The target was an Arc family DNA-binding protein from Xanthomonadaceae.

Target sequence: MARTDPQVNVRMPADLKSELEGAASASGRSLTAEIVTRLEWSLESQLLDQVHLLHKNLGEVRNLAADLDGLTADIKRYEAGQREALRWLLEDEAIPEDRALAAARLARDTMNERLYALRYSIQTILEAIEKDGREPAYYRRKF

Starting minibinder: MIEEILEALDLFMESPTSDDDDDLVDRFVGLIISVLLGRDPERARRKLKELLEALEEKRREREEEE

A model of the two together, with the target as the first chain:
């Protein structure tokens, strides 16, 4: 703590002050350091929610991109005459063979649209993280 | 620079997508945070580019084996 840090006067309930004094004693910190630490944790939790959402969306992108790559390859093999490439559509989705290619192409197009929607969602999350401006302690140490 | 991250995301979406590397998403998230908020964003950008080049190399190798 720098002695040039701004100072704030705060009134709080007596039982809250007592709890914070006990926590500070248990952690070996001053009351001021305990309060500052807990406020920092509170602010980081808001950012960490956005980081967790980013992680979830990127995981979805990875899974969907993998599925799209496999489907695209299956469509290519079927178009080259390998009719078994789309057999899973009948077995798993009950789609008749005479409609397999059309259904696969529609699924491919739908997956591409979903990827685009995820890209936009991730852009929105990135904007929220950048606006916060605080790097979580976990990621500071890791990188 | 969000634009640079979105360009990296586009490459990530186009790259081979094996699930065998479970920490790939964690690495990407960490590099993104370092680019946006980190103390040395230029180093983070270089590491992000290296990750994406490795993914693209794997994709090209797979395509050449077909």
């Amino acid at each position: 703590m720098a002695r040039t840090d701004p100072q704030v006067n705060v009134r709080m309930p007596a039982d809250l002050k007592s709890e914070l004094e006990g926590a500070a004693s248990a952690s070996g910190r001053s009351l001021t350091a305990e309060i500052v630490t807990r406020l920092e944790w509170s602010l980081e939790s808001q950012l960490l929610d956005q980081v967790h959402l980013l992680h979830k969306n990127l995981g979805e992108v990875r899974n969907l991109a993998a599925d799209l790559d496999g489907l695209t390859a299956d469509i290519k093999r079927y178009e080259a005459g390998q009719r078994e490439a789309l057999r899973w559509l009948l077995e798993d989705e009950a789609i008749p063979e005479d409609r397999a290619l059309a259904a696969a192409r529609l699924a491919r197009d739908t997956m591409n649209e979903r990827l685009y929607a995820l890209r936009y969602s991730i852009q929105t999350i990135l904007e929220a993280i950048e606006k916060d401006g605080r790097e979580p302690a976990y990621y500071r140490r890791k990188f | 620079m969000i634009e640079e991250i979105l360009e990296a995301l586009d490459l990530f979406m186009e790259s081979p997508t094996s699930d065998d590397d479970d920490d790939l998403v964690d690495r990407f998230v960490g590099l993104i945070i370092s680019v946006l908020l980190g103390r040395d964003p230029e180093r983070a950008r270089r590491k992000l580019k290296e990750l994406l080049e490795a993914l693209e190399e794997k994709r090209r190798e797979r395509e050449e084996e077909e």

All structures here were computer models, and every effect on binding was predicted from them rather than measured.

The first step made I2R, I5E and L6I in the binder's first helix. I2 had rested on target L126, E127 and E130, I5 on L126, and L6 on R119 and Q123. Predicted affinity was much lower, and the binder could no longer be placed with confidence. Two charged side chains beside target L126 probably spoiled a hydrophobic contact, though no mutation was tested alone. The starting design remained the parent sequence, the basis for each step and comparison, which only an improvement could replace.

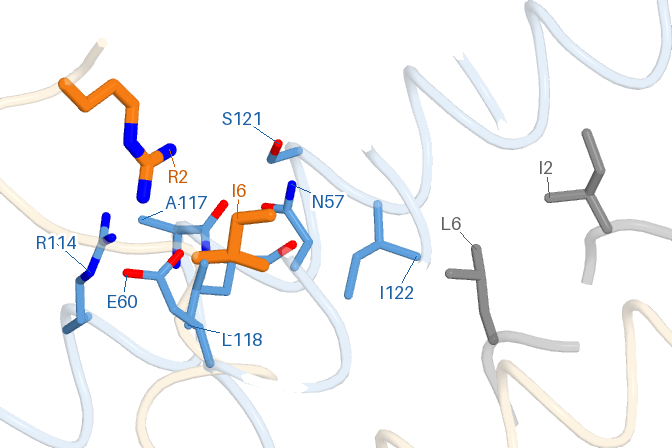
I2R and L6I overlaid on the earlier pose near target R114, L118 and I122, with old side chains gray, new ones orange and target residues blue. Here and below, any dashes link polar atoms that lie close in one sampled model; the text counts only contacts that most of the models share.

The next step paired L6K with D10N. Binder L6 had lain against target R119 and Q123, and D10 had formed a salt bridge with R119. The pair was predicted to be very harmful and gave no reliable pose. Removing an acid while adding a lysine plausibly turned attraction to the arginine into repulsion.

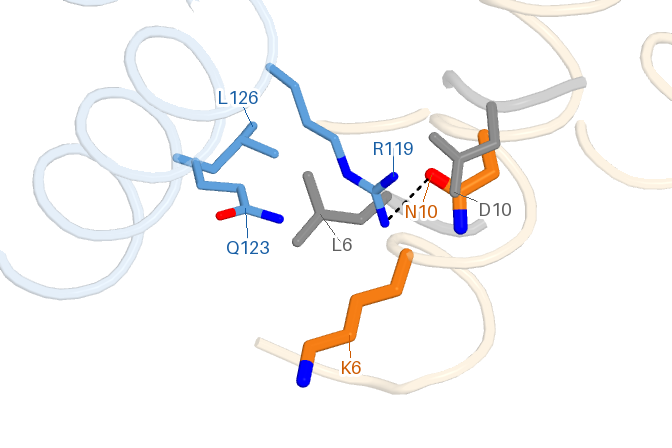
L6K and D10N with target R119, Q123 and L126.

In the second helix came L24N, F28Y and L37I. L24 had only grazed target R62, F28 had touched L58, and L37 had covered I129, G133 and E135. Predicted affinity was lower. N24 made no lasting contact and Y28 stayed on target L58, while I37 left I129 and lay along G133, R134 and E135. The branched isoleucine may have fitted this helix end less well, although the other mutations could have contributed.

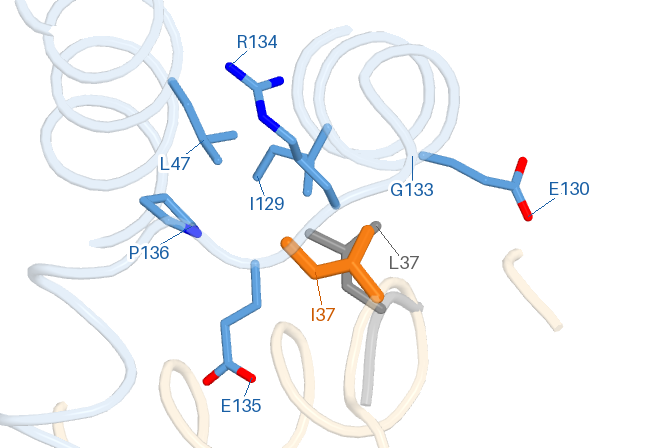
L37I with target I129, G133, R134 and E135.

L9A, D22E and L31Q followed. L9, in the first helix, had packed against target R119 and I122; in the second, D22 had no stable partner and L31 just brushed target F143. The step was predicted to be strongly harmful, leaving the binder's placement uncertain. The likeliest cause was that alanine could not fill the space L9 had occupied.

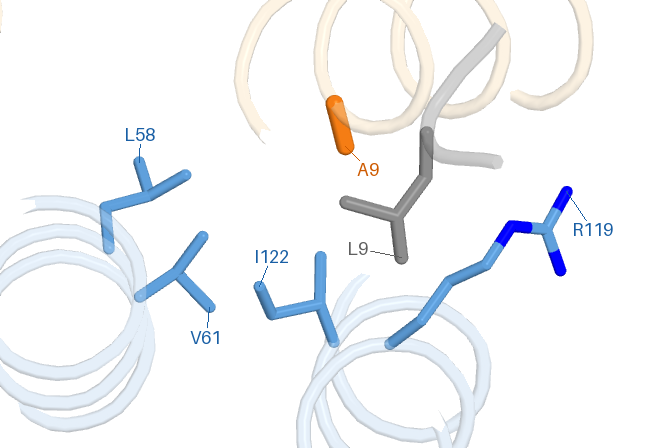
L9A with target L58, V61, R119 and I122.

Another step combined D26E in the second helix with G38S in the loop after it. D26 had been hydrogen-bonded to target H55, and G38 had scarcely reached E135. This was predicted to be helpful, and both mutations entered the parent sequence. E26 kept the bond to target H55 and added a salt bridge with K142, probably thanks to glutamate's extra methylene. S38 remained peripheral, while binder S15 and P16 gained hydrogen bonds to target R62, so the benefit may have been shared.

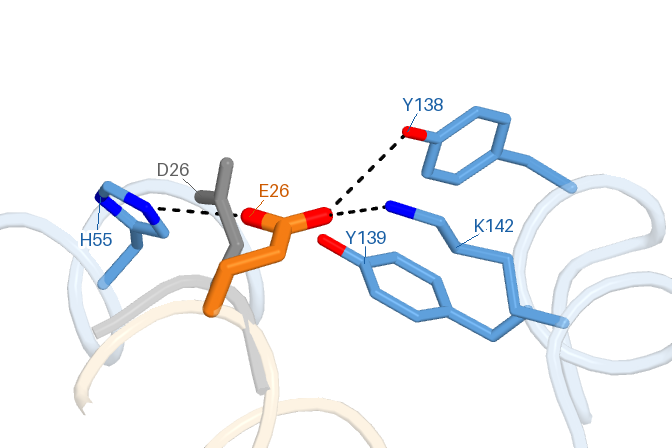
D26E with target H55, Y138, Y139 and K142.

Next were T17S, L36F and L37I. T17, in the loop between the first two helices, had touched target A65 and A66. L36 had sat on target L126, I129 and E130, and L37 on I129 and G133 through E135. Predicted affinity came out lower. S17 hardly reached target A66, F36 lost L126, and I37 moved over to L47. Looser packing at the end of the second helix was a plausible cause.

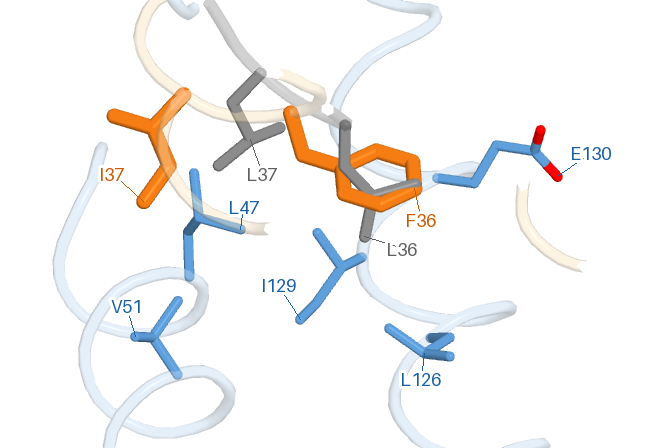
L36F and L37I with target L47, L126, I129 and E130, the old binder superimposed on the new pose.

D21E, R27Y and L37W were then tried together. Loop residue D21 had made a salt bridge with target R62, R27 had skimmed F143, and L37 had occupied its site by I129 and G133. The combination was predicted to be very harmful. Neither E21 nor Y27 held a steady contact, and W37 lay against target L47 instead. The indole may have been too bulky for the leucine's site, and the lost salt bridge probably added to the cost.

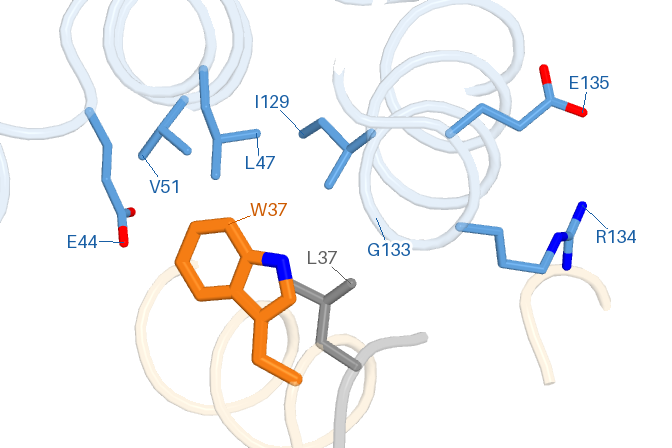
L37W with target L47, I129, G133 and E135.

The following step introduced P16V and T17S in the loop and V25I in the second helix. P16 had made a backbone hydrogen bond to target R62, T17 had touched A65 and A66, and V25 had met H55, L58 and G59. Predicted affinity was higher, and all three joined the parent sequence. I25 lay against target H55, L58 and R62, and V16 also leaned on R62, while S17 made only light contact. That arginine let go of binder F12 but gained backbone hydrogen bonds with D20 and D21 and a salt bridge with D22. A better enclosure of R62 seemed the likely benefit, though no single mutation could be credited.

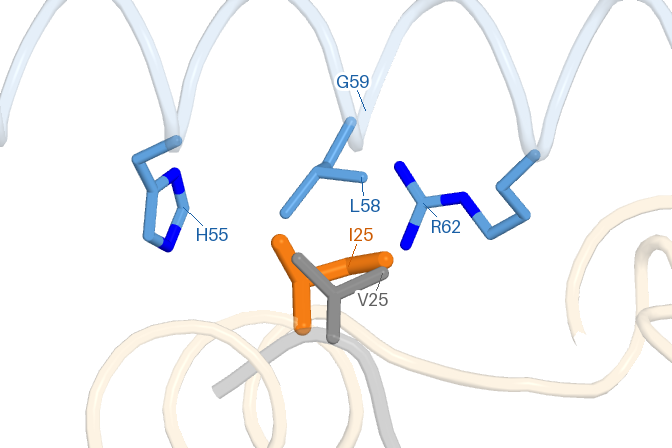
V25I with target H55, L58, G59 and R62.

S18D and L36F came next. Loop residue S18 had been at the edge of target A66, and L36 had packed against I129 and E130. Predicted affinity was far lower. D18 had no steady partner and F36 kept the leucine's neighbours, but the binder shifted, and its D20 and D21 lost their backbone bonds to target R62. The larger ring may have displaced the binder, or another acid may have unsettled an already acidic loop.

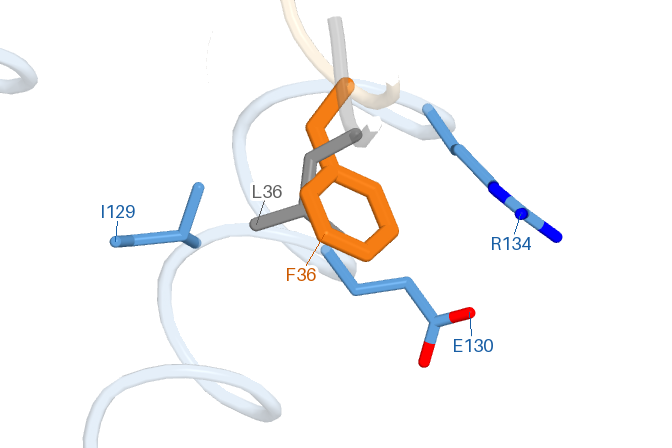
L36F with target I129, E130 and R134, the old binder superimposed on the new pose.

I5Q and D20N changed a first-helix residue that had rested on target L126 and a loop residue that had a backbone bond to target R62. They were predicted to be severely harmful, and no trustworthy pose emerged. Asparagine can make the same backbone bonds as aspartate, so suspicion fell mainly on the polar glutamine at position 5, echoing the earlier I5E.

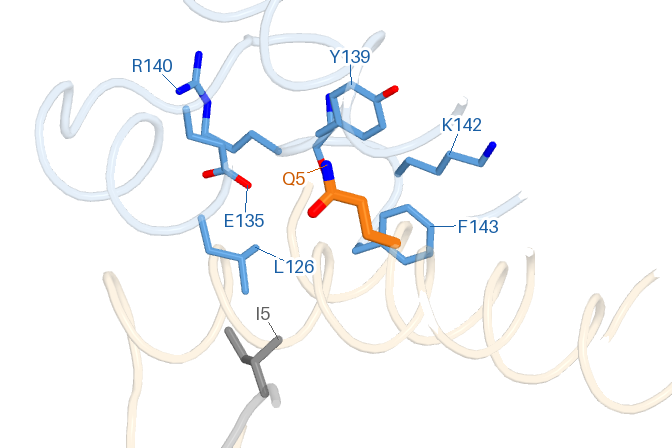
I5Q overlaid on the earlier pose, with target L126, Y139 and F143.

Then came I2L and I32V. I2 had spanned target L126, E127 and E130, while I32, in the second helix, had lightly touched L54, L58 and L126. The pair was predicted to be harmful. L2 no longer reached target E130, V32 only grazed L126, and binder I5 lost its contact with that leucine. Even these conservative swaps appeared to thin the packing around target L126.

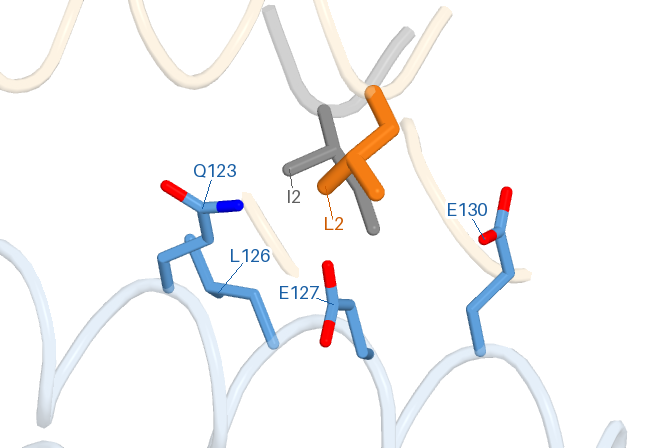
I2L with target Q123, L126, E127 and E130.

L36F was next combined with E65R. L36 had lain on target I129 and E130, whereas E65, in the third helix, had no regular contact with the target. Predicted affinity was lower. F36 kept the same partners, but again the binder shifted and its D20 and D21 lost their bonds to target R62. Because R65 also made no steady contact, this was the clearest suggestion that phenylalanine suited position 36 poorly, although a longer-range charge effect remained possible.

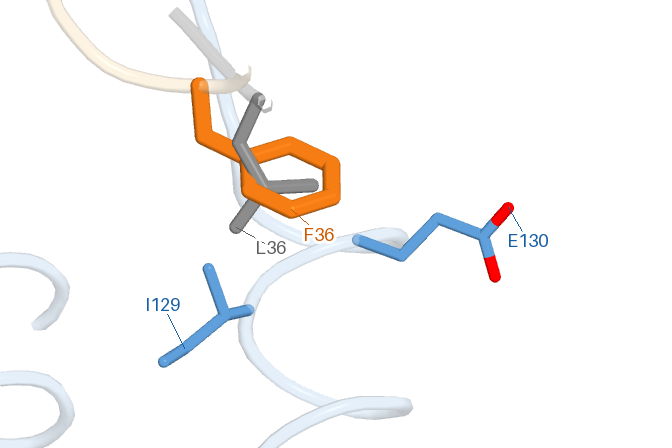
L36F with target I129 and E130, the old binder overlaid on the new pose.

A further step made D19P, I33K and L37I. Loop residue D19 had lacked a stable partner, I33 had packed against target V51 and I129, and L37 against I129, G133 and E135. This was predicted to be harmful. In a shifted pose, P19 brushed target R62, K33 retained only V51, and I37 moved to the target's T37 and W41. Both helix positions had left target I129, which probably weakened that end of the interface.

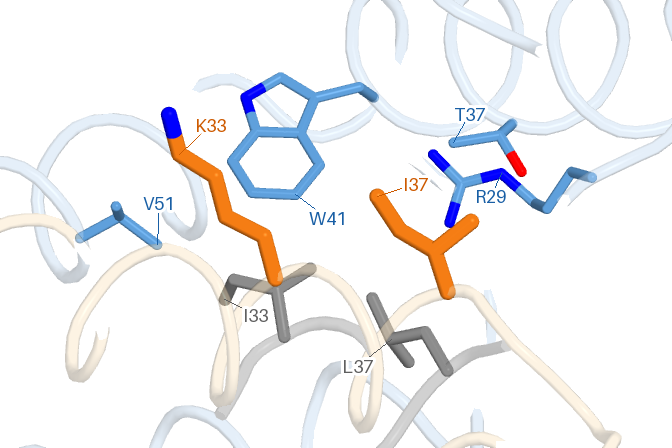
I33K and L37I with target R29, T37, W41 and V51, the old binder overlaid on the new pose.

L6K was then paired with I32V. L6 had touched target Q123, and I32 had made glancing contact with L54, L58 and L126. Predicted affinity was much lower, even though K6 formed a salt bridge with target E127 and V32 packed against L54, L126 and I129. These local gains did not explain the result. Losses elsewhere may have outweighed them, since binder L9 left target R119 and the backbone bonds from D20 and D21 to target R62 disappeared.

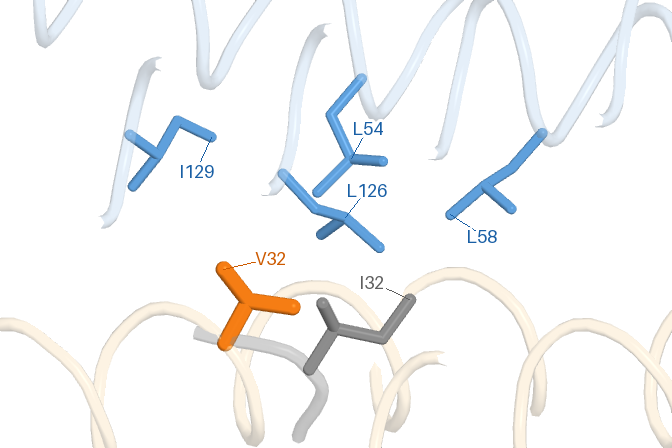
I32V with target L54, L58, L126 and I129.

D10W, S18M and L37W followed. D10 had supplied the salt bridge to target R119, S18 had just reached A66, and L37 had covered I129, G133 and E135. The step was predicted to be highly harmful, and the modelled complex was too uncertain to read contacts from. Tryptophan could not replace the aspartate's charge, and two large rings may also have been hard to accommodate.

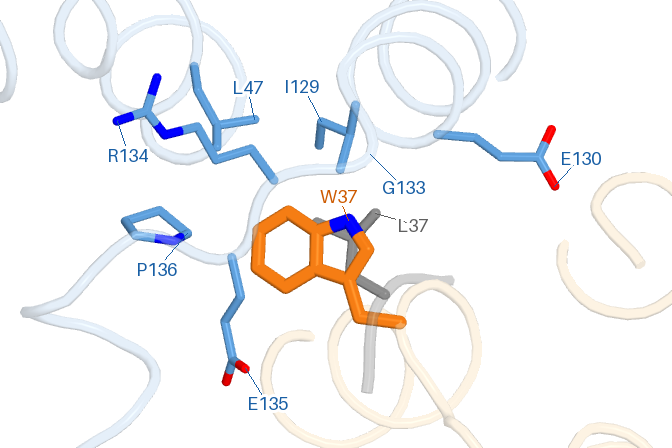
L37W with target L47, I129, G133, R134 and E135.

I33M, S34N and S38V altered the second helix and the loop beyond it. I33 had bridged target V51 and I129, S34 had brushed E135 and F143, and S38 had grazed E135. Predicted affinity was far lower. M33 kept only target V51, N34 and V38 found no lasting partners, and binder L37 also came away from I129. As with I33K, uncovering that hydrophobic target residue was a likely part of the cost.

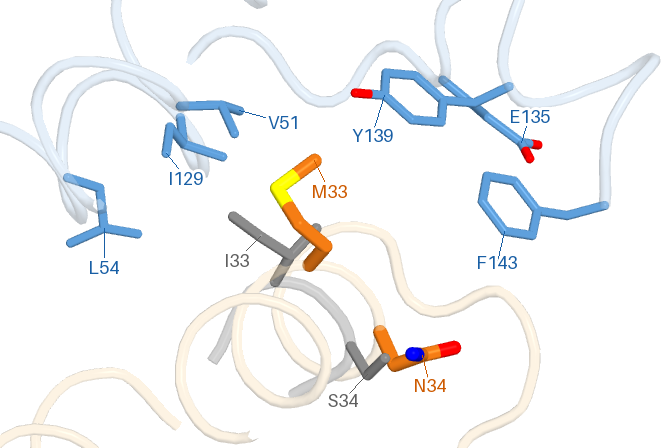
I33M and S34N with target V51, I129, E135 and F143.

The next mutations were M13L and D22E. M13, late in the first helix, had reached target V61, L115 and R119, and D22 had formed a salt bridge with R62. Predicted affinity was sharply lower. L13 kept target V61 and R119 but lost L115, E22 only skimmed R62, and binder D21 lost its backbone bond to that arginine. Length may have mattered at either site, with leucine perhaps too short to match methionine's reach and glutamate too long to position its charge.

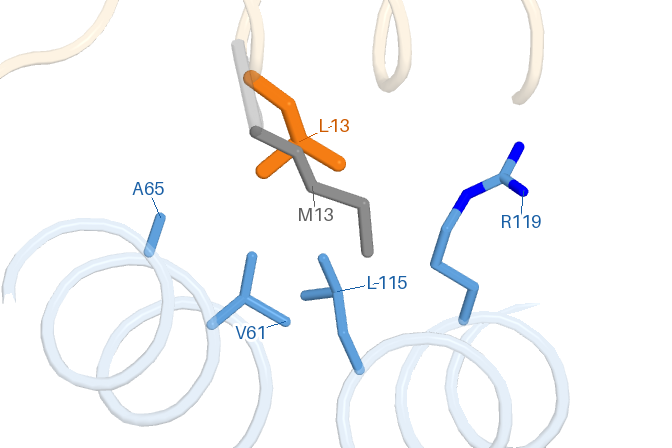
M13L with target V61, A65, L115 and R119.

I2M was then combined with L37K. I2 had lain across target L126, E127 and E130, and L37 across I129, G133 and E135. The pair was predicted to be harmless but no improvement, so the parent sequence stood. M2 kept the isoleucine's partners, while K37 stayed against target I129 and hydrogen-bonded to the backbone of I129, D132 and R134. Lysine's hydrocarbon stem and amino tip plausibly suited this helix end, though binder E26 lost its salt bridge with target K142, which may have offset any gain.

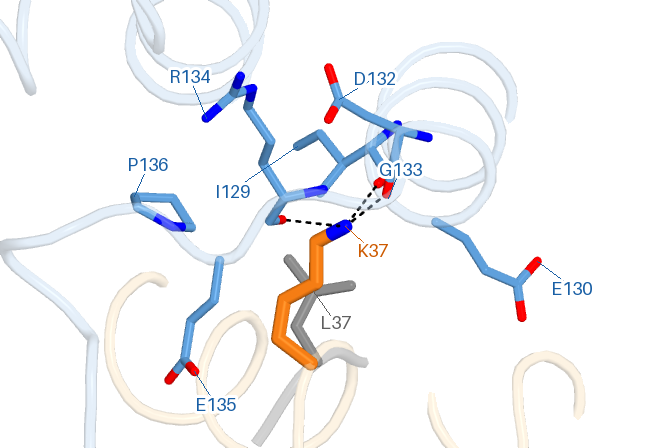
L37K with target I129, D132, R134 and E135.

Another step made the neighbouring mutations L36M and L37R. L36 had rested on target I129 and E130, and L37 on I129, G133 and E135. Predicted affinity was essentially unchanged, and neither was kept. M36 added target L126 to the leucine's contacts, R37 packed only against G133, and binder E26 lost its bonds to target Y138 and K142. Flexible methionine may have fitted more easily than phenylalanine, and its extra contact perhaps balanced the losses.

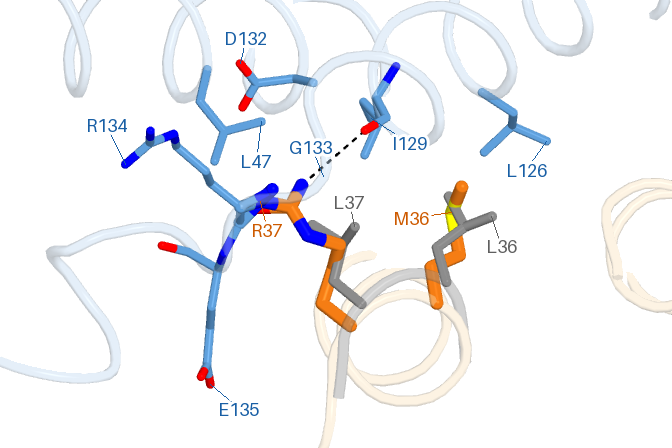
L36M and L37R with target L126, I129, G133 and E135.

The best design overall carried P16V, T17S, V25I, D26E and G38S. Its predicted affinity was higher than the starting design's, and its interface was modelled with confidence.

Final minibinder: MIEEILEALDLFMESVSSDDDDDLIERFVGLIISVLLSRDPERARRKLKELLEALEEKRREREEEE

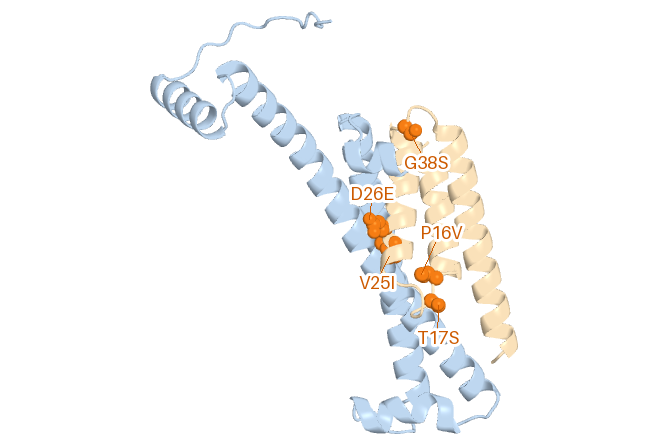
The whole final complex, with the target pale blue, the binder pale orange and the side chains that differ from the start as orange spheres.

For this target, the predictions favored two largely hydrophobic helical faces with acids placed beside the target's basic residues. In the binder's first helix, that meant nonpolar side chains at 2 and 5 against target L126, leucines at 6 and 9 by Q123 and I122, aspartate at 10 for R119, phenylalanine at 12 on V61, and methionine at 13 to reach L115. Target R62 was best enclosed by binder V16 and I25, the backbone of D20 and D21, and the short acid D22. Glutamate at 26 had the length to reach target K142.

Further along the second helix, binder F28 and V29 covered target L58 and L54, while I33, L36 and L37 gathered around target I129. Flexible replacements were tolerated in the pairs tried: methionine at 2 or 36, and lysine or arginine at 37. The predictions argued against polar residues at 5, lysine at 6, alanine at 9, loss of the acid at 10, lysine or methionine at 33, phenylalanine at 36, and isoleucine or tryptophan at 37. Since every step combined mutations, each of these preferences remained an inference.